# Designing a minibinder against a RelE/ParE family toxin

The target is a type II toxin-antitoxin system RelE/ParE family toxin from Thiotrichales.

Target sequence: MKVYLLPDFAKWAKKEKVTYKDLSKTADEVVNGLHDGDLGAGCYKKRIAIKGKGKRSGARTIVSYKIDNFVIYIYAYAKNDKSNLTPSEQTALKMYSKEVLMKLTAKDIEKLLSNDELIEVVL

Starting binder sequence: MKKKLSSEELIILKLYIFSLLFEYASGKGKSKEEVIKELDEIVKKYDNEEIKETAKKIKEFLQ

Here is the predicted structure of the unmutated complex.
């Protein structure tokens, strides 16, 4: 099982000081069926803890999970910045997963990694 | 003036096209009109039916 980040998600994670250990643990939870919503098209919503302003300041992540293959982190938002994904936003993320991410072959992933279009989470 | 796409270029371009949709959906300053304009330019630039189909799906969603 491999864990990958889209570049904009990786930028968000670096800014929010979310570690690769945090991302790997959260991905394992999704793989084991522990998530906060099945959006369809391989997309799952999952909360991830981040350090906040004196209280738990959770973030929501959206991942594309392909069984026996990968978890790809697509998007994140902080609860304080955005209350909920709109139906339109959910549909856009599902289209991304269905039309691109769930179709990636190992060769596609290798090329995307070499072009910095994906980032691999390695501990 | 359309270009042929390799399989690798196609995947990268599809990622870019869906990143445009993300920028709109996430509120990163992309307007619906900006996404449609970029999609139209990409379709004009590349001779690829999969890109045309992808752009059509996104435009239907936006409208």
């Amino acid at each position: 099982m491999k864990v990958y980040l889209l570049p904009d998600f990786a930028k968000w994670a670096k800014k929010e000081k979310v570690t690769y250990k945090d991302l790997s643990k959260t991905a394992d939870e999704v793989v084991n069926g522990l998530h906060d919503g099945d959006l369809g098209a391989g997309c799952y919503k999952k909360r991830i803890a981040i350090k906040g302003k004196g209280k738990r300041s959770g973030a929501r992540t959206i991942v594309s999970y392909k069984i026996d293959n990968f978890v790809i982190y697509i998007y994140a938002y902080a609860k304080n910045d955005k209350s909920n994904l709109t139906p339109s936003e959910q549909t856009a993320l599902k289209m991304y997963s269905k039309e691109v991410l769930m179709k990636l072959t190992a060769k596609d992933i290798e090329k995307l990694l070499s072009n910095d279009e994906l980032i691999e989470v390695v501990l | 003036m359309k270009k042929k796409l390799s399989s690798e270029e196609l995947i990268i371009l599809k990622l870019y096209i869906f990143s445009l949709l993300f920028e709109y959906a996430s509120g990163k300053g992309k307007s619906k009109e900006e996404v449609i304009k970029e999609l139209d330019e990409i379709v004009k630039k590349y001779d690829n039916e999969e890109i045309k189909e992808t752009a059509k799906k996104i435009k239907e969603f936006l409208q």

All structures and outcomes here are computed predictions, and none has been tested by experiment.

## Variant 1

What happens when L15M puts methionine in place of a leucine on the binder's first helix?

Result: The variant is far superior by the score and becomes the incumbent, the design on which further substitutions are made. Leu15 lies against the target's Tyr96, Val100 and Leu112. Met15 keeps Tyr96 and Leu112, while binder Ile11 gains target Leu104 and binder Phe22 gains target Ala92. A flexible, unbranched side chain may let the helix settle more comfortably onto this hydrophobic surface.

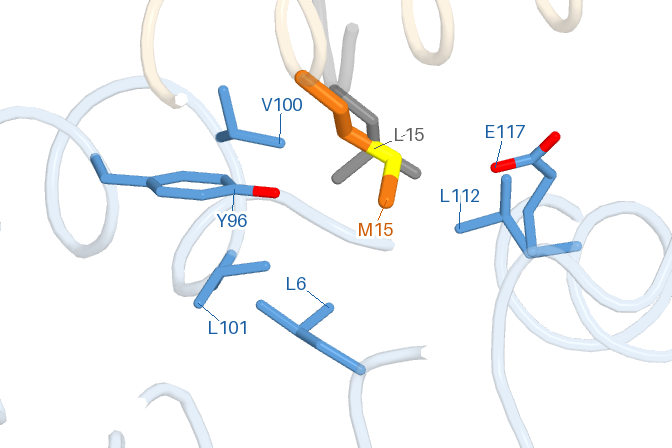
L15M, with the old side chain in gray, the new one in orange, and target residues including Tyr96, Val100 and Leu112 in blue. Each close-up shows one of several predicted models, with close polar atoms joined by dashes; a bond that most other predictions lack is treated as absent in the text.

## Variant 2

How does the design fare with I11L, F22P, A25W and K57Y?

Result: It is far inferior by the score. The binder shifts, and Leu11 leaves the target's Asp108 and Leu112 for Val100 and Lys103. Pro22 touches only target Tyr75, with Trp25 taking over the patch Phe22 covered. Target Glu99 loses both its salt bridge to binder Lys57 and its backbone hydrogen bond to binder Lys14. Proline may also distort the helix.

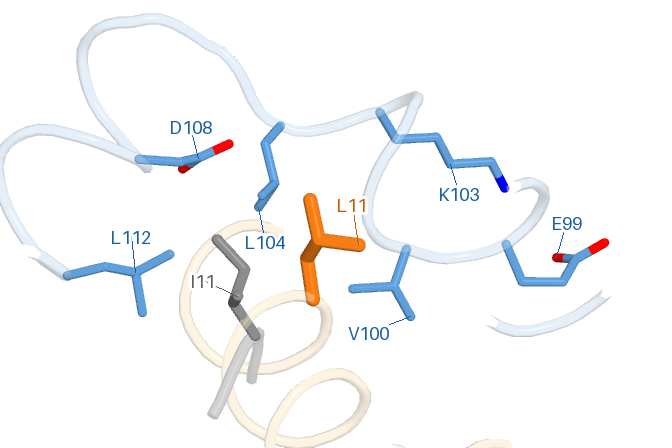
I11L near target Val100, Lys103, Leu104, Asp108 and Leu112.

## Variant 3

What follows from combining F18N, L21T, S26V and K57Y?

Result: This variant is far inferior by the score, and it cannot be reliably placed on the target. In the incumbent, Phe18 and Leu21 between them cover the target's Ala92, Met95, Tyr96, Glu99 and Val100. Smaller polar side chains probably suit this largely nonpolar stretch poorly, though the binder also gives up the charge of Lys57.

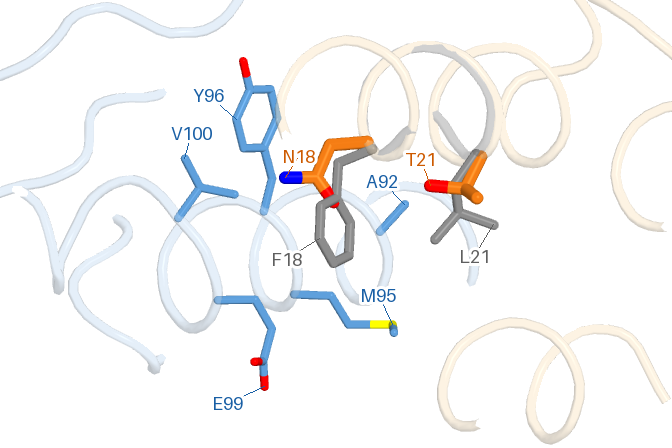
F18N and L21T, laid onto the incumbent's pose, with target Ala92, Met95 and Tyr96.

## Variant 4

Where do K14R, F22Y, K57A and F61I leave the design?

Result: By the score, it is far inferior. Arg14 adds a salt bridge to target Glu99, and Tyr22 a hydrogen bond to target Tyr75. However, Ala57 loses the lysine's bridge to Glu99, Ile61 no longer reaches target Ser88, and the binder's Ile11 and Leu21 part from target Leu104 and Met95, respectively. New polar bonds do not guarantee a better design.

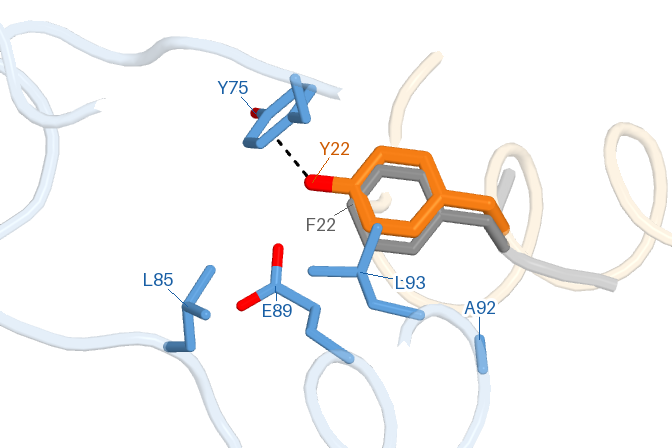
F22Y beside target Tyr75, Glu89, Ala92 and Leu93.

## Variant 5

What is the effect of E8L, I12R, K14A and M15I?

Result: The combination is far inferior by the score. Arg12 forms a salt bridge with target Glu117, but Leu8 loses a hydrogen bond to target Asn115, and Ala14 loses the one to the target's Glu99 backbone. Ile15 only grazes target Tyr96, Val100 and Leu112, suggesting that a side chain branched near the backbone fits here less well than methionine.

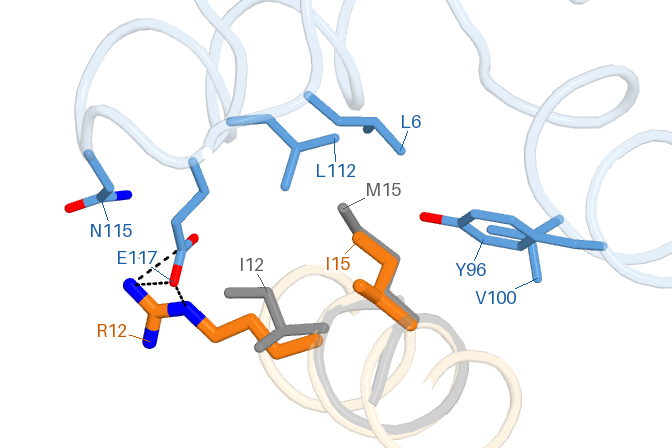
M15I and I12R with target Tyr96, Val100, Leu112 and Glu117.

## Variant 6

What does A25V do by itself?

Result: It is about level with the incumbent by the score and is not kept. Like alanine, Val25 touches the target's Ser88 and Glu89, and its extra bulk also reaches Ala92. Meanwhile binder Leu21 loses target Met95 and binder Ser26 loses target Glu89, so the changes may cancel.

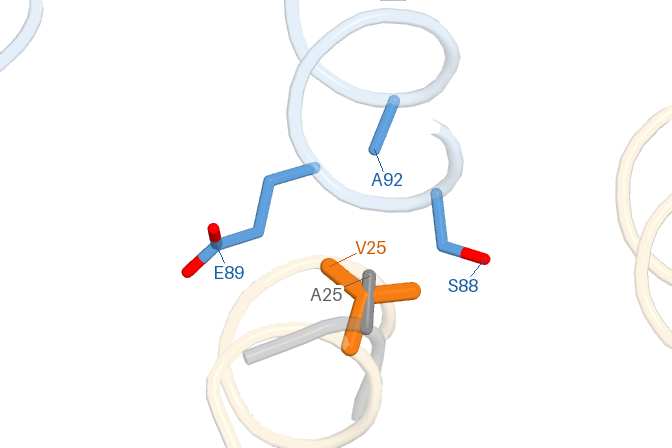
A25V next to target Ser88, Glu89 and Ala92.

## Variant 7

How does K57W, on the binder's third helix, compare?

Result: The variant is inferior by the score. Trp57 rests on the target's Met95 and Glu99 but cannot make the lysine's salt bridge to Glu99. Since this is the only substitution, it suggests that a complementary charge is worth more here than a large aromatic surface.

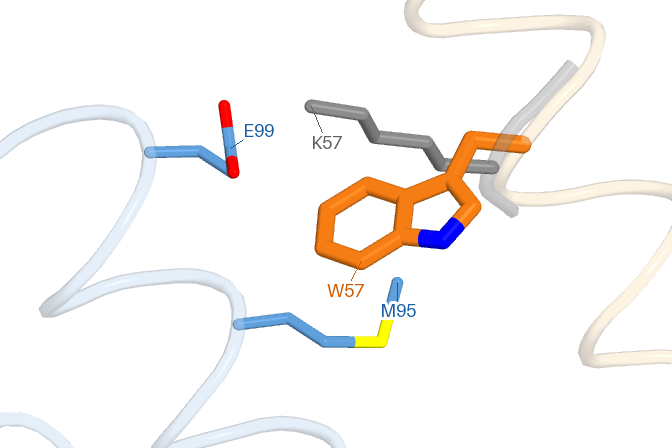
K57W with target Met95 and Glu99.

## Variant 8

What comes of K14R, F22L, S26A and F61L together?

Result: By the score, little changes, and the incumbent stays. Leu22 retains target Tyr75 and Leu93 but drops Glu89 and Ala92, and Leu61 drops target Ser88. In return, Arg14 forms a salt bridge with target Glu99, Ala26 meets Tyr75, and the binder's Met15 backbone hydrogen-bonds to target Tyr96. Binder position 22 apparently does not require an aromatic ring.

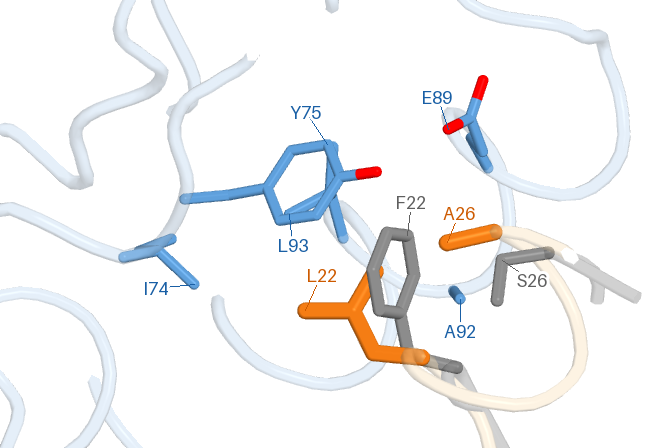
F22L and S26A near target Tyr75, Glu89 and Leu93.

## Variant 9

How does the binder respond to E8I, F18L, F22I and K37S?

Result: It is superior by the score, and all four substitutions join Met15 in the new incumbent. Ile8 trades a hydrogen bond to target Asn115 for contact with target Leu112. Leu18 keeps the target's Met95 and Tyr96 while releasing Glu99 and Val100, and Ile22 exchanges target Glu89 for Tyr96. Ser37, like the lysine before it, has no lasting contact with the target. Aliphatic side chains may fit this surface more neatly, but no single substitution can be credited.

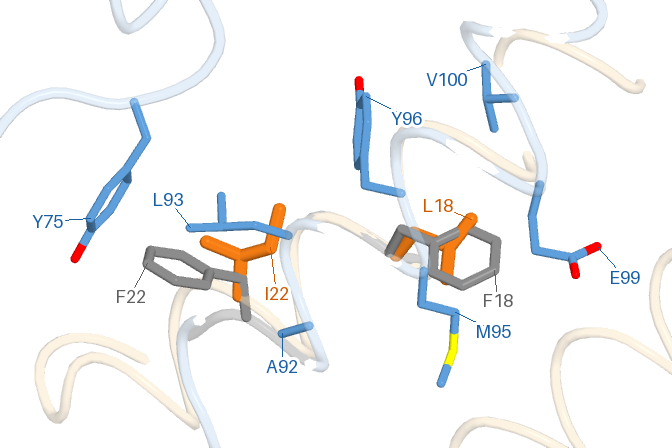
F22I and F18L with target Tyr75, Leu93, Met95 and Tyr96.

## Variant 10

What happens with I11S alone?

Result: The design is far inferior by the score, and no dependable binding position is predicted. Binder Ile11 sits against the target's Leu104, Asp108 and Leu112. Serine is short and polar, so it likely leaves the two leucines uncovered. That one substitution does so much points to Ile11 as a hydrophobic anchor.

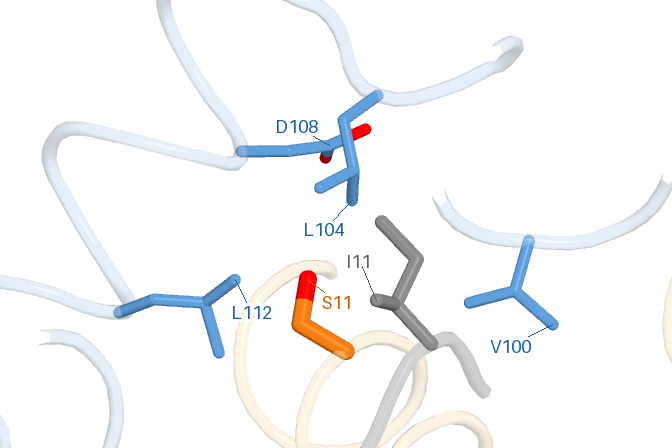
I11S among target Leu104, Asp108 and Leu112.

## Variant 11

How do M15I, L18F, A25Y and K28H perform as a set?

Result: They are far inferior by the score. Phe18 regains the target's Glu99 and Val100, while Ile15 loses Val100 and binder Leu21 loses target Met95. Tyr25 finds no partner beyond those of alanine, and the loop residue His28 stays out of contact. Crowding is possible, but these modest contact changes do not explain so large a drop.

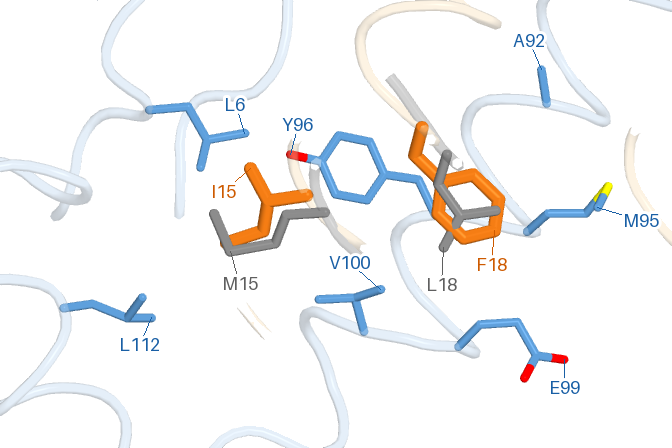
L18F and M15I beside target Met95, Tyr96, Val100 and Leu112.

## Variant 12

What do K14F, L18I, S19A and E23Q bring?

Result: Far inferior by the score, this variant has no reliably predicted placement. E23Q removes a negative charge near target Asp8, which ought to be harmless or helpful. Phe14, however, cannot supply the lysine's hydrogen bond to the target's Glu99 backbone, and Ile18 changes the shape facing target Met95 and Tyr96. Which substitution matters most is unresolved.

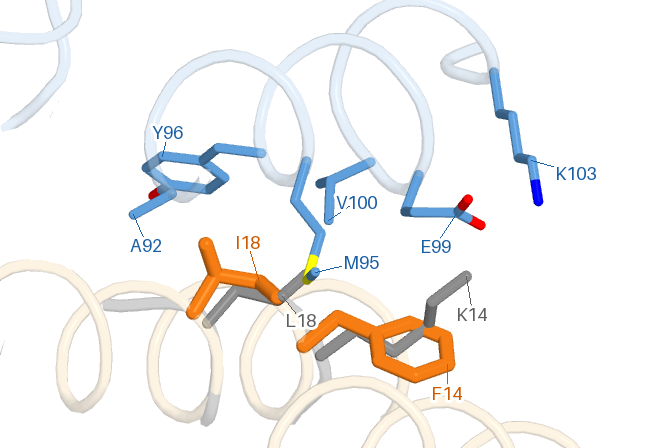
L18I and K14F with target Met95, Tyr96, Glu99 and Lys103.

## Variant 13

Where does a design with K14M, L18M, E23A and A25V stand?

Result: It roughly ties by the score, so the incumbent remains. Met14 keeps target Val100, giving up the hydrogen bond to target Glu99 but also the like charge near target Lys103. Ala23 similarly removes a charge near target Asp8. Met18 preserves leucine's contacts, and Val25 adds target Ala92. Reduced repulsion may offset the missing bond, which appears dispensable in this setting.

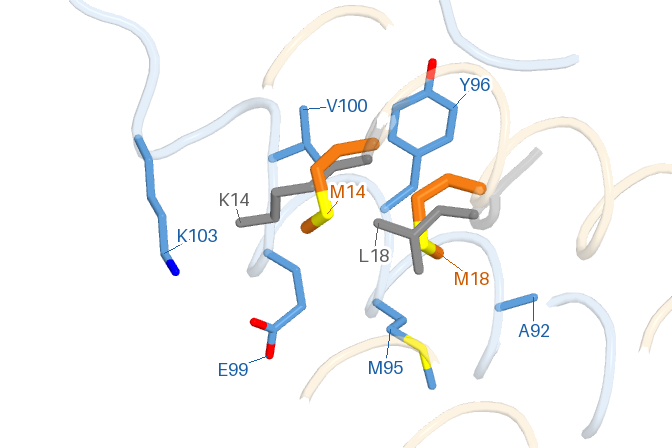
L18M and K14M near target Met95, Tyr96, Val100 and Lys103.

## Variant 14

What does K14R do when made on its own?

Result: By the score, the variant is far inferior. Arg14 keeps the backbone hydrogen bond to target Glu99 and adds a salt bridge, but loses target Val100 and remains near the positive target Lys103. The lost packing may matter: in variant 8, which holds level, arginine still touches Val100. Even a substitution that conserves charge can be costly.

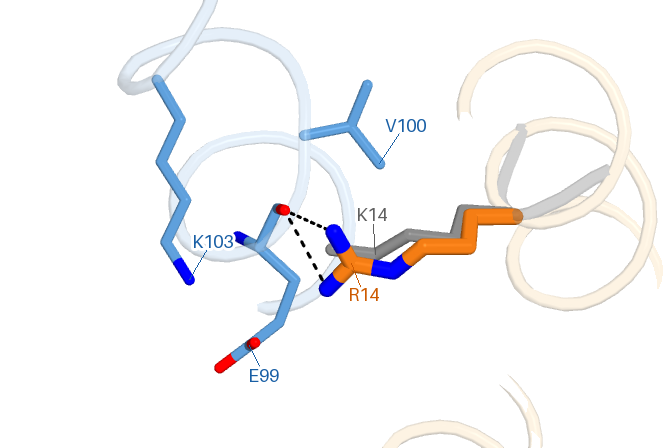
K14R with target Glu99, Val100 and Lys103.

## Variant 15

What is the outcome of L18K, I22T, A25L and F61I?

Result: The set is far inferior by the score, and the binder's position becomes uncertain. The incumbent's Leu18 and Ile22 together cover target Tyr75, Ala92, Leu93, Met95 and Tyr96. Burying a charge and a hydroxyl there is probably unfavorable, echoing variant 3, although the other two substitutions may contribute.

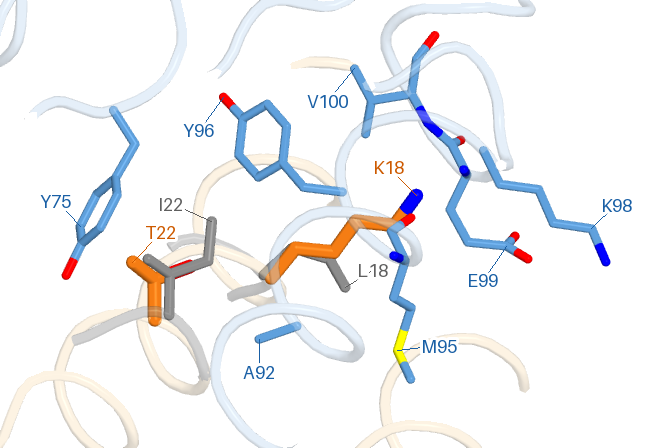
I22T and L18K, laid onto the incumbent's pose, with target Tyr75, Met95 and Tyr96.

## Variant 16

How does the design do with L18M, L21F, A25L and S26L?

Result: It proves far inferior by the score. Met18, Phe21 and Leu25 touch the same target residues as their predecessors, and Leu26 adds target Glu89. Yet binder Met15 loses target Val100, and binder Ile22 loses target Tyr75. The added bulk may prop the helix away from its closest fit.

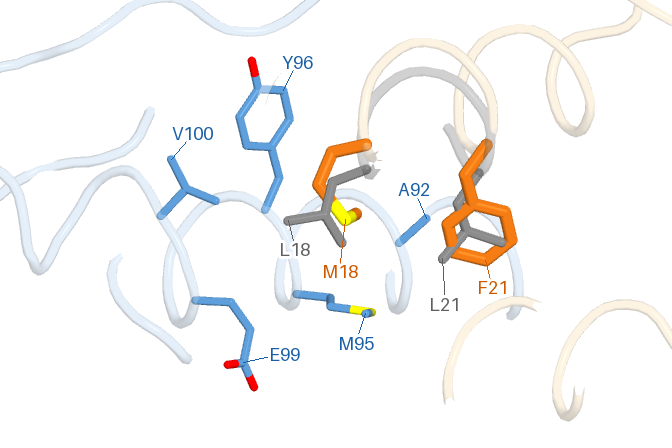
L18M and L21F beside target Ala92, Met95 and Tyr96.

## Variant 17

What changes with K3I, S7R, I12K and A25V?

Result: The variant is superior by the score, and all four substitutions are carried forward. Where Ser7 only brushes target Lys111, Arg7 forms a salt bridge with target Asp108. Lys12 stays against the acidic target Glu117 but leaves Asn115. Val25 keeps alanine's partners, and Ile3 makes no persistent contact. Better charge matching is a plausible cause, especially as A25V alone is neutral in variant 6, but neither new charge is tested separately.

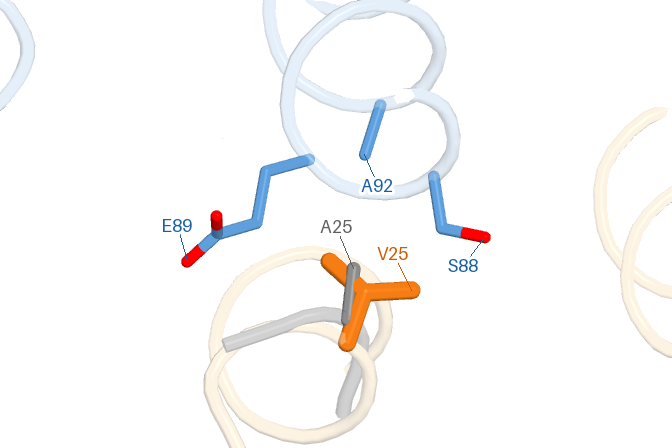
A25V with target Ser88, Glu89 and Ala92.

## Variant 18

How do I8A, M15K, L18I and F61L compare with the incumbent?

Result: They are inferior by the score and are not adopted. Lys15 gains a salt bridge and a backbone hydrogen bond with target Glu117, which binder Lys12 now bridges too. But both Ala8 and Lys15 lose target Leu112, and Leu61 loses target Ser88, while Ile18 keeps leucine's partners. The new charge pairs seem not to repay the lost packing.

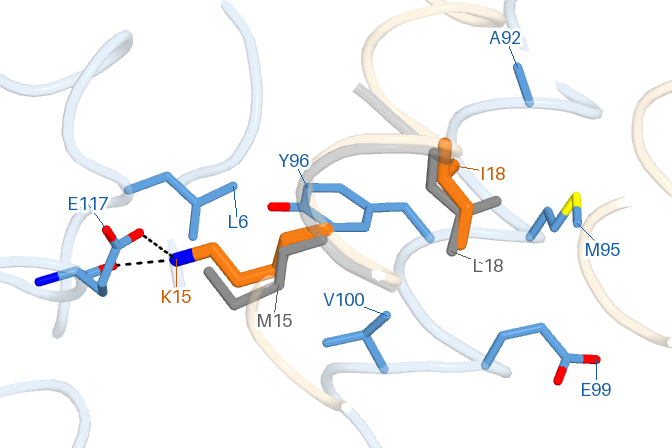
M15K and L18I near target Met95, Tyr96, Val100 and Glu117.

## The resulting design

The best design overall is variant 17, far superior to the start by the score and with a confidently predicted interface. It carries K3I, S7R, E8I, I12K, L15M, F18L, F22I, A25V and K37S.

Final binder sequence: MKIKLSRIELIKLKMYILSLLIEYVSGKGKSKEEVISELDEIVKKYDNEEIKETAKKIKEFLQ

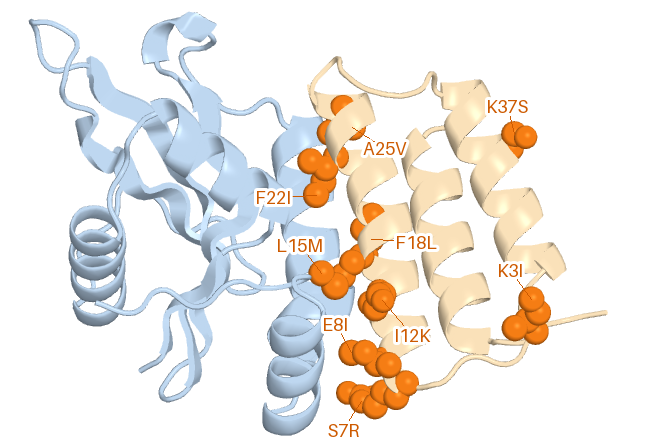
The whole final complex, with the target in pale blue, the binder in pale orange and side chains that differ from the start as orange spheres.

## What this target wants from a binder

The predictions favor a stripe of medium-sized hydrophobic side chains along the binder's first helix. Ile8, Ile11 and Met15 gather around target Leu112, while Leu18, Leu21 and Ile22 cover the target's Tyr75, Ala92, Leu93, Met95 and Tyr96. The evidence is most direct for Ile11 and Met15, whose positions are each tested by a single substitution.

Around that stripe, the predictions favor positive side chains facing acidic target residues: binder Lys57 at Glu99 and, less certainly, binder Arg7 at Asp108 and Lys12 at Glu117. Binder position 14 does best when it lies against target Val100, as lysine does. Small residues suffice at binder positions 25 and 26, and Phe61 on the third helix covers target Ser88 and Thr91.

The predictions argue against serine at binder position 11, arginine alone at 14 and tryptophan at 57. With the caution due to combined substitutions, they also disfavor polar residues at 18 and 22, proline within the helix, isoleucine at 15, bulky residues at 25, and salt bridges gained at the expense of hydrophobic packing.